Scientist: The target is a YkgJ family cysteine cluster protein from Bacillota, and the site lies mostly in its loops. The binder is a nanobody, numbered sequentially rather than by an antibody scheme.

Target: MGDLPCKGCKGLCCGPVPISERELRHIKKHIKKMPAKRRDSLKNQQRFLGTCIFFDEANDCCGIHPVRPAICRAFGHHQNLVCFRKPEAASAKTYYPDEKAVGTLSIDFTWKDFG

Starting binder: QVQLVESGGALVQPGGSLRLSCAASGFTENILLTRWYRQAPGKEREWVAAIASRGGRTTYEDSVKGRFTISRDDARNTVYLQMNSLKPEDTAVYYCAAWEPGYVGGSYPYLLALHWGQGTQVTVSS

Folding the sequences together gives this model.
């Protein structure tokens, strides 16, 4: 989503997010298709408490970028989802999710749930 | 709305100790996670320590492990950062932040906006 200043950020805003059942299925499918070396590298990174389990600290990016949850795609560009490193990127609009969540990524669903 | 106020920052000599406080008010029962961050002049803000609301799990940045302790007093809705063996490189503005669930159209949480305090200055100098 947009041109946020994520390099050097170390995932400070990349934390637990709600996901729908559809998003959970898409993430599971994506992880299964991921090369084993890439998956293990991402799985085994040491992350600060509350940082998303899929944040790639080696590359300062989302490790599941193609299948990011909708809230992550919207992040930084809505008044209720402000990036503290670039608050001016937020519009006056409020983000509302389209789908009902089934749980919170990185809290209810961890690497145990994705293999 | 959750509001956070940091306090306890001071000027202290190397090797000294300080305790920072992060007092929370508002709907504090919904806080999932409280973190301490710091920002030195001209540098990016960085993690320091975090404590989960349930289970009391804690995590520390490597450079502060063994010297800093994060704790919580639920009766006072306050999170503390005990800083021992302070070094000049610990000089920074220290911020606390709380993560709480947001709810839109359902019972399940969505990503919180971080609620930041105003910061408290810690200076470690001879």
């Amino acid at each position: 989503m947009g041109d946020l200043p994520c390099k050097g950020c170390k995932g400070l805003c990349c934390g637990p997010v709600p996901i729908s059942e559809r998003e959970l299925r898409h993430i599971k499918k994506h992880i299964k298709k991921m090369p084993a070396k890439r998956r293990d590298s991402l799985k085994n990174q040491q992350r600060f408490l509350g940082t998303c389990i899929f944040f790639d600290e080696a590359n300062d990016c989302c490790g599941i970028h193609p299948v990011r949850p909708a809230i992550c795609r919207a992040f930084g560009h809505h008044q209720n989802l402000v990036c503290f490193r670039k608050p001016e990127a937020a519009s006056a609009k409020t983000y509302y999710p389209d789908e009902k969540a089934v749980g919170t990524l990185s809290i209810d669903f961890t690497w145990k749930d994705f293999g | 709305q959750v509001q956070l106020v940091e306090s306890g920052g001071a000027l202290v000599q190397p090797g000294g100790s300080l305790r920072l406080s992060c007092a929370a008010s508002g709907f504090t029962e919904n806080i999932l996670l409280t973190r301490w961050y710091r920002q030195a002049p001209g540098k990016e803000r960085e993690w320091v320590a975090a404590i989960a609301s349930r289970g009391g799990r804690t995590t520390y940045e490597d450079s502060v492990k063994g010297r800093f302790t994060i704790s919580r007093d639920d009766a006072r809705n306050t999170v503390y950062l005990q800083m021992n063996s302070l070094k000049p490189e610990d000089t920074a503005v220290y911020y606390c932040a709380a993560w709480e669930p947001g709810y839109v159209g359902g019972s399940y949480p969505y990503l919180l906006a971080l609620h930041w305090g105003q910061g408290t200055q810690v200076t470690v100098s001879s």

How do they meet?

Colleague: All structures and binding effects here are computed, not measured. Initially, the binder's CDR1 and CDR2 loops cover target Phe48 to Gly50, its framework meets target Leu12, Phe84 and Arg85, and CDR3 reaches residues including target Pro16 and Ile71.

Scientist: Where does Trp99Lys/Ala113Leu stand relative to the parent sequence, meaning the best design so far?

Colleague: Behind it, by prediction. In CDR3, Trp99 rests against target Gly15 and Pro16, while Ala113 has no stable contact. The variant cannot be placed reliably, so losing the aromatic ring is only a plausible cause.

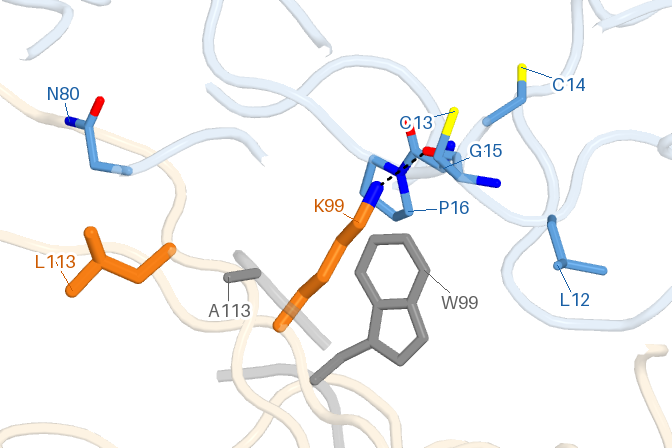
Trp99Lys/Ala113Leu near target Gly15, Pro16 and Asn80, with old side chains gray, new ones orange and target residues blue. The close-ups each come from a single predicted structure, whose polar contacts are dashed; some don't hold up in repeat predictions, and the text doesn't count them.

Scientist: Is Pro109Arg expected to enhance or reduce affinity?

Colleague: It is expected to enhance it, and is kept. This CDR3 proline grazes target Pro18 and Thr104, and arginine finds no lasting partner. However, binder Tyr103 gains target Ala101, and binder Tyr108 gains target Pro18 and Pro97. Removing proline's backbone constraint may let the loop settle differently.

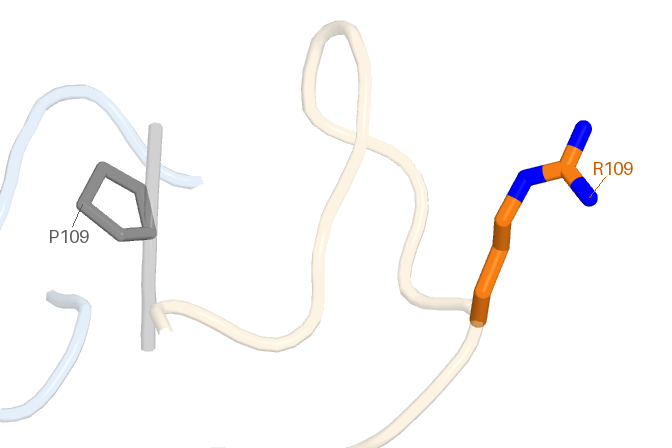
Pro109Arg, with the old binder laid onto the new pose.

Scientist: By your best estimate, does Ile51Glu/Leu111Asn strengthen, weaken or preserve binding?

Colleague: It strengthens predicted binding, so both changes carry forward. In CDR2, position 51 brushes target Leu49 either way, and neighboring Ala52 now packs against that leucine. In CDR3, Asn111 gives up leucine's contacts with target Ile71, Tyr95 and Pro97, and Tyr108 loses its recent gains. The contacts don't readily explain the improvement.

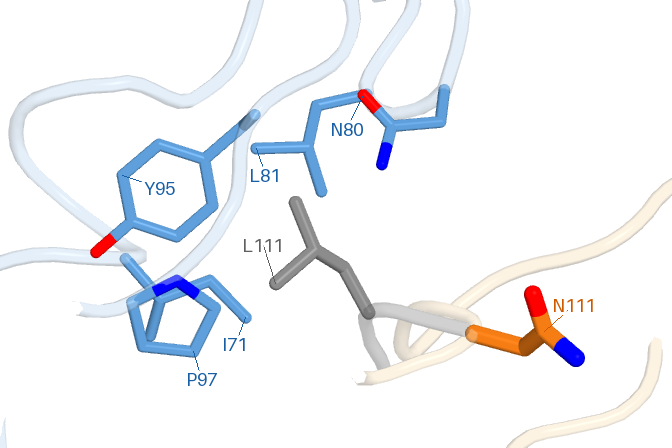
Leu111Asn near target Ile71, Tyr95 and Pro97.

Scientist: Is Ala50Leu/Glu51Leu/Arg54Tyr predicted to improve on the parent sequence?

Colleague: No, it is a large step backward. Of these CDR2 residues, only Ala50 sits firmly against the target, at Phe48 and Leu49. Leucine might crowd that spot, but with three changes and no trustworthy pose, the cause stays uncertain.

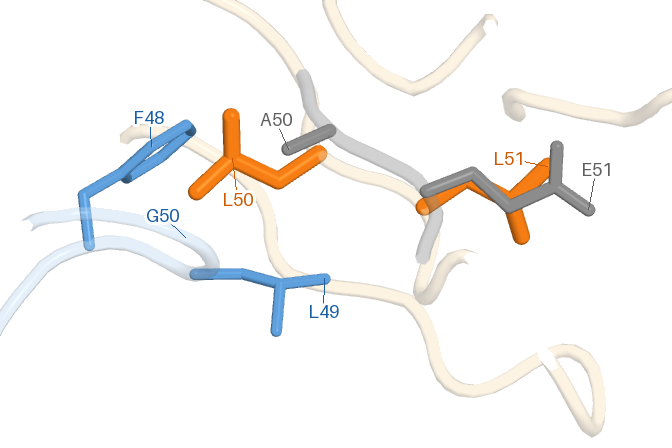
Ala50Leu/Glu51Leu laid onto the earlier pose, beside target Phe48, Leu49 and Gly50.

Scientist: Where does Gly102Arg/Tyr108Asp stand against the parent sequence?

Colleague: Behind it in predicted binding. In CDR3, Gly102 skims target Pro18 and Tyr108 skims target Lys100; neither replacement holds a contact. Binder Tyr110 replaces Tyr103 against target Ala101, and binder Arg54 gains a salt bridge to the target's Asp108, so the contacts offer no clear explanation.

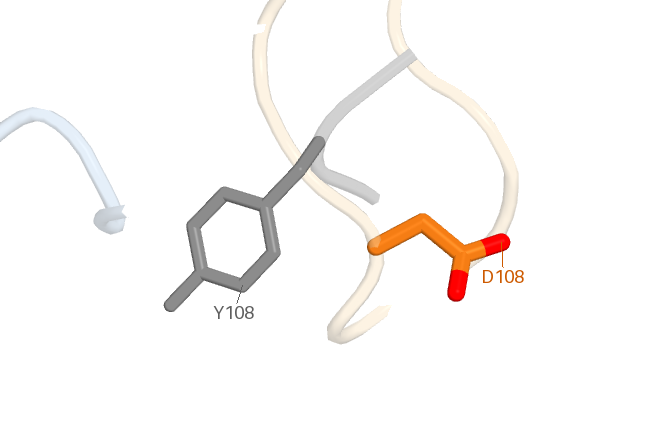
Tyr108Asp, with the old binder laid onto the new pose.

Scientist: Should Glu51Val/Ala52Trp/Leu114Tyr enhance or reduce affinity?

Colleague: It is expected to reduce it sharply. Val51 loses a faint contact, while Trp52 reaches beyond target Leu49 to Gly50 and Ile107. In CDR3, Tyr114 trades leucine's packing on target Cys13 for a glancing touch of Leu12. Binder Arg35 also loses its hydrogen bond to target Thr51, suggesting that the added bulk disturbs the surrounding fit.

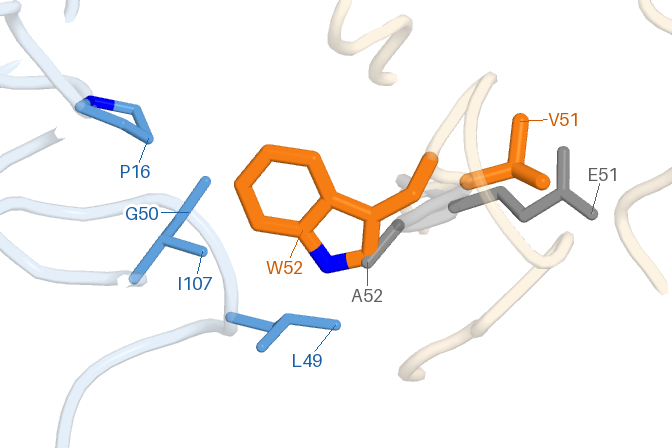
Glu51Val/Ala52Trp beside target Leu49, Gly50 and Ile107.

Scientist: What is your estimate for Pro101Leu/Leu112Tyr: stronger, weaker or unchanged binding?

Colleague: Stronger, as modelled, and both CDR3 changes stay. Leu101 reaches target Pro18, where proline has no steady partner. Leu112 meets only target Asn80, whereas Tyr112 lies against Pro16, Val17, Pro18, Ile71 and Leu81. Its hydroxyl bonds to the target's Pro16 backbone, and its own backbone to Asn80. Tyrosine seems suited to this nonpolar patch with an available backbone partner, though either change could contribute.

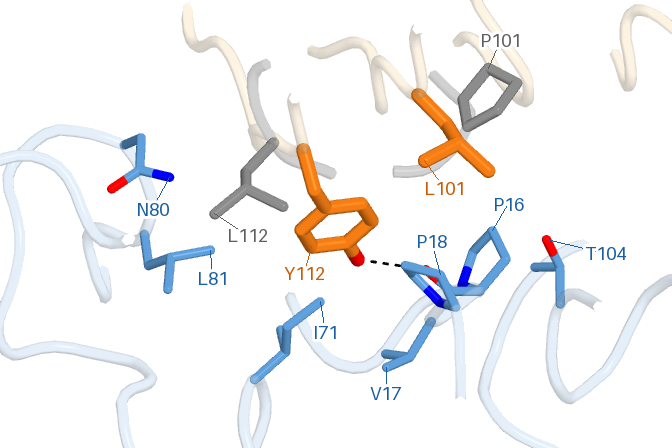
Pro101Leu/Leu112Tyr among target Pro16, Pro18, Ile71 and Leu81.

Scientist: Is Tyr108Asp/Tyr110Ile/Ala113Thr a predicted improvement?

Colleague: Yes, and it becomes the parent sequence. Within CDR3, Asp108 exchanges tyrosine's packing along target Asp98 to Lys100 for a salt bridge with Lys100. Ile110 keeps target Pro18, Pro97 and Ala101 but releases Ile71, and position 113 stays against target Asn80. Charge pairing may help, but Tyr108Asp also appears in an earlier losing design, so its value may depend on its neighbors.

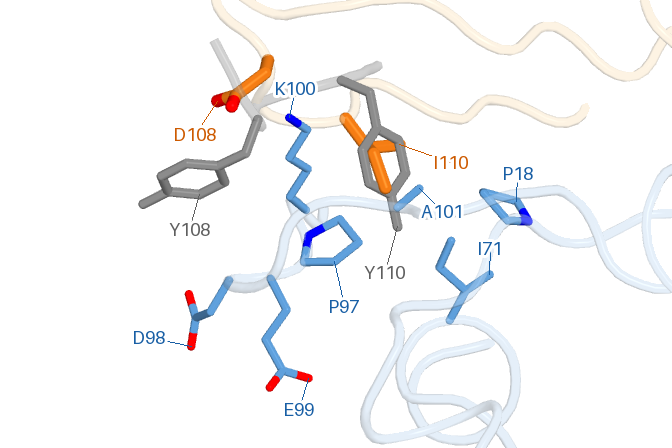
Tyr108Asp/Tyr110Ile near target Pro18, Pro97, Lys100 and Ala101.

Scientist: How does Ile110Tyr/Tyr112Leu compare with that parent sequence?

Colleague: It is predicted to fall behind. Tyr110 retains target Ala101 but loses Pro18 and Pro97. Leu112 keeps most of the nonpolar patch, yet loses both packing and hydrogen bonding with target Pro16. Either loss could matter.

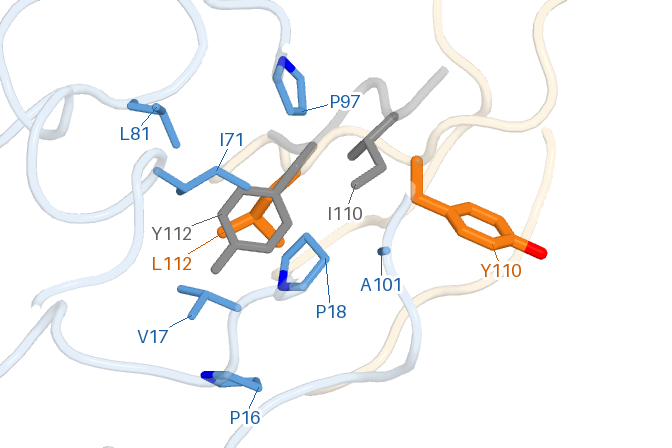
Ile110Tyr/Tyr112Leu near target Pro16, Pro18, Pro97 and Ala101.

Scientist: Is Leu32Val/Thr59Val expected to raise or lower affinity?

Colleague: To lower it greatly, by prediction. In CDR1, the shorter Val32 loses leucine's hold on target Pro16 and Ile107. In CDR2, Val59 covers target Phe48 and Leu49 as threonine does, but binder Arg35, Ala50 and Ala52 lose contacts with that loop. Lost reach at position 32 is one possible cause.

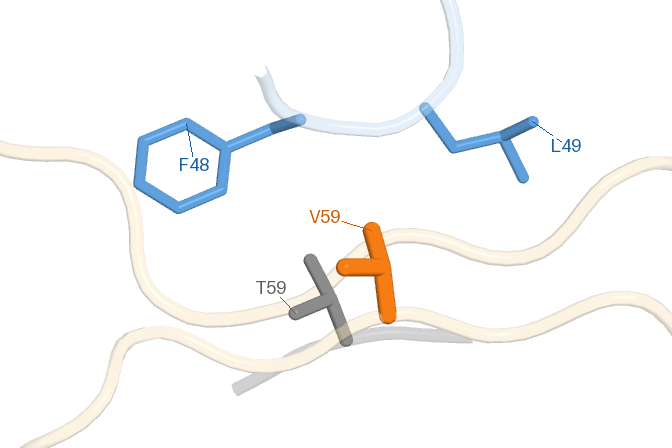
Thr59Val beside target Phe48 and Leu49.

Scientist: Would you estimate that Asn111Arg strengthens, weakens or preserves binding?

Colleague: It roughly preserves computed binding, and the parent sequence stays. Both side chains lean on target Tyr96, and the added charge finds no partner.

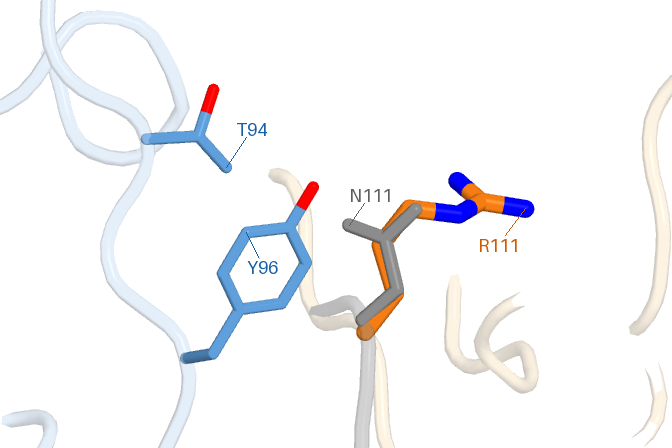
Asn111Arg beside target Thr94 and Tyr96.

Scientist: Is Leu32Phe/Trp99Gln/Ile110Leu predicted to be an advance?

Colleague: No, a major setback. Phe32 keeps leucine's partners, but Gln99 only grazes the target where tryptophan covers Cys13, Gly15 and Pro16. Leu110 retains just target Pro18, and binder Arg35 trades its bonds to the target's Phe48 and Leu49 backbone for Gly50. Both designs replacing Trp99 fare worse, suggesting its broad ring matters, although neither isolates it.

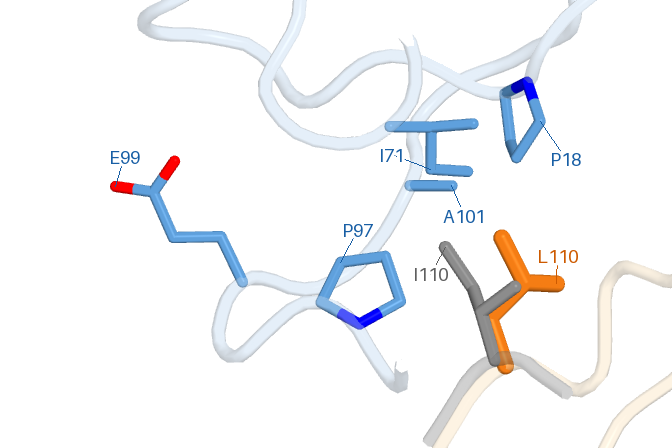
Ile110Leu near target Pro18, Pro97 and Ala101.

Scientist: Where does Thr59Met/Ile110Ala stand?

Colleague: About level with the parent sequence in the predictions, so it isn't adopted. Met59 keeps target Phe48 and Leu49, and Ala110 keeps target Pro18 and Pro97 while losing Ala101. A new backbone hydrogen bond between binder Asp108 and target Ala101 may offset losses here and elsewhere.

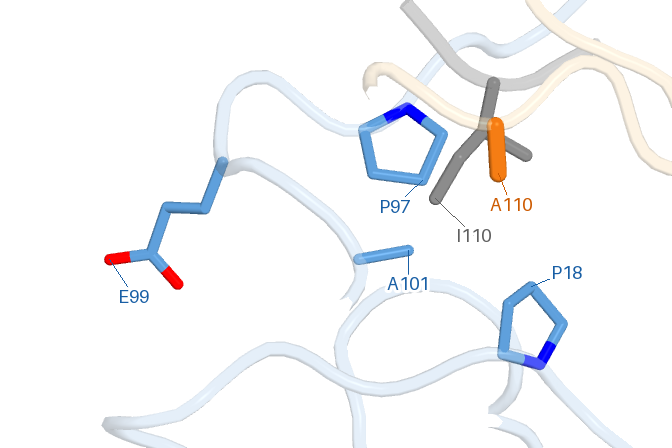
Ile110Ala near target Pro18, Pro97 and Ala101.

Scientist: Is Arg35Gln/Thr58Ala expected to enhance or reduce affinity?

Colleague: A large reduction is expected. Arg35 in CDR1 hydrogen-bonds to target Thr51 and the backbone of Leu12, Phe48 and Leu49; glutamine scarcely reaches Leu49. Thr58 in CDR2 has only a marginal contact to lose. That points to arginine's length and multiple hydrogen-bond donors, without separating the two changes.

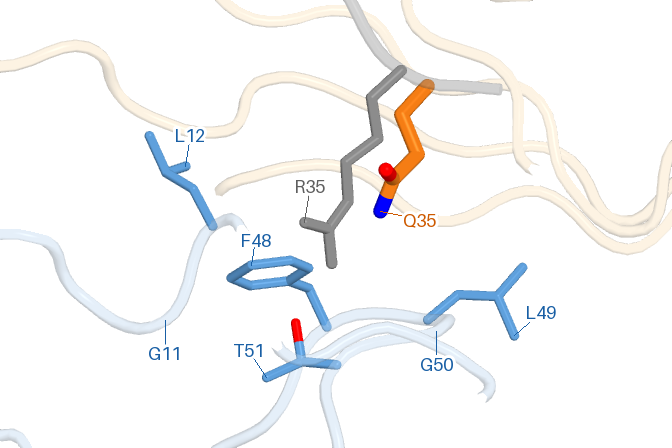
Arg35Gln among target Leu12, Phe48, Leu49 and Thr51.

Scientist: And does Asn111Trp strengthen, weaken or preserve binding?

Colleague: It weakens binding, by this prediction. Tryptophan still meets target Tyr96, but binder Val104 loses that residue, and binder Arg54 loses its packing on target Ile107. Since flexible arginine is tolerated here, rigid bulk may be the difficulty.

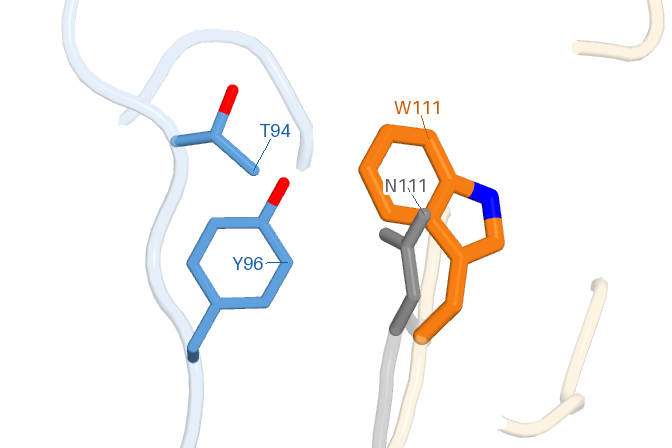
Asn111Trp beside target Thr94 and Tyr96.

Scientist: Which design is best overall?

Colleague: The one carrying Ile51Glu/Pro101Leu/Tyr108Asp/Pro109Arg/Tyr110Ile/Leu111Asn/Leu112Tyr/Ala113Thr. It is predicted to bind far better than the start, with a confidently modelled interface.

Its sequence: QVQLVESGGALVQPGGSLRLSCAASGFTENILLTRWYRQAPGKEREWVAAEASRGGRTTYEDSVKGRFTISRDDARNTVYLQMNSLKPEDTAVYYCAAWELGYVGGSDRINYTLHWGQGTQVTVSS

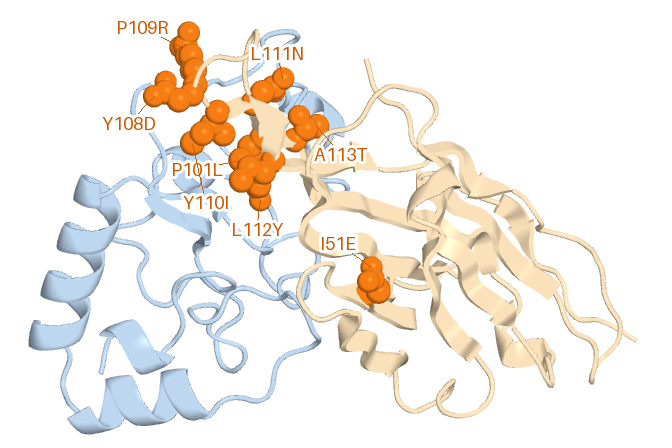
The final complex, with the target pale blue, the binder pale orange and changed side chains as orange spheres.

Scientist: What does this target want from a binder?

Colleague: The predictions favor nonpolar cover around target Pro16 and Pro18: leucines at binder positions 32 and 101, tryptophan at 99, and a tyrosine at 112 that also bonds to backbone. They favor a long hydrogen-bond donor, Arg35, facing the target's Phe48 to Thr51 loop, with small residues at binder positions 50 and 52. Framework aromatics cover target Leu12 and Phe84, while binder Asp108 and Arg109 pair with target Lys100 and Asp98. Positions 59, 110 and 111 tolerate some alternatives.

The predictions argue against shortening binder residues 32 or 35, making 99 polar, enlarging 50, 52 or 114, and putting tryptophan at 111. Most of these preferences come from combined changes, so each residue's share remains an inference.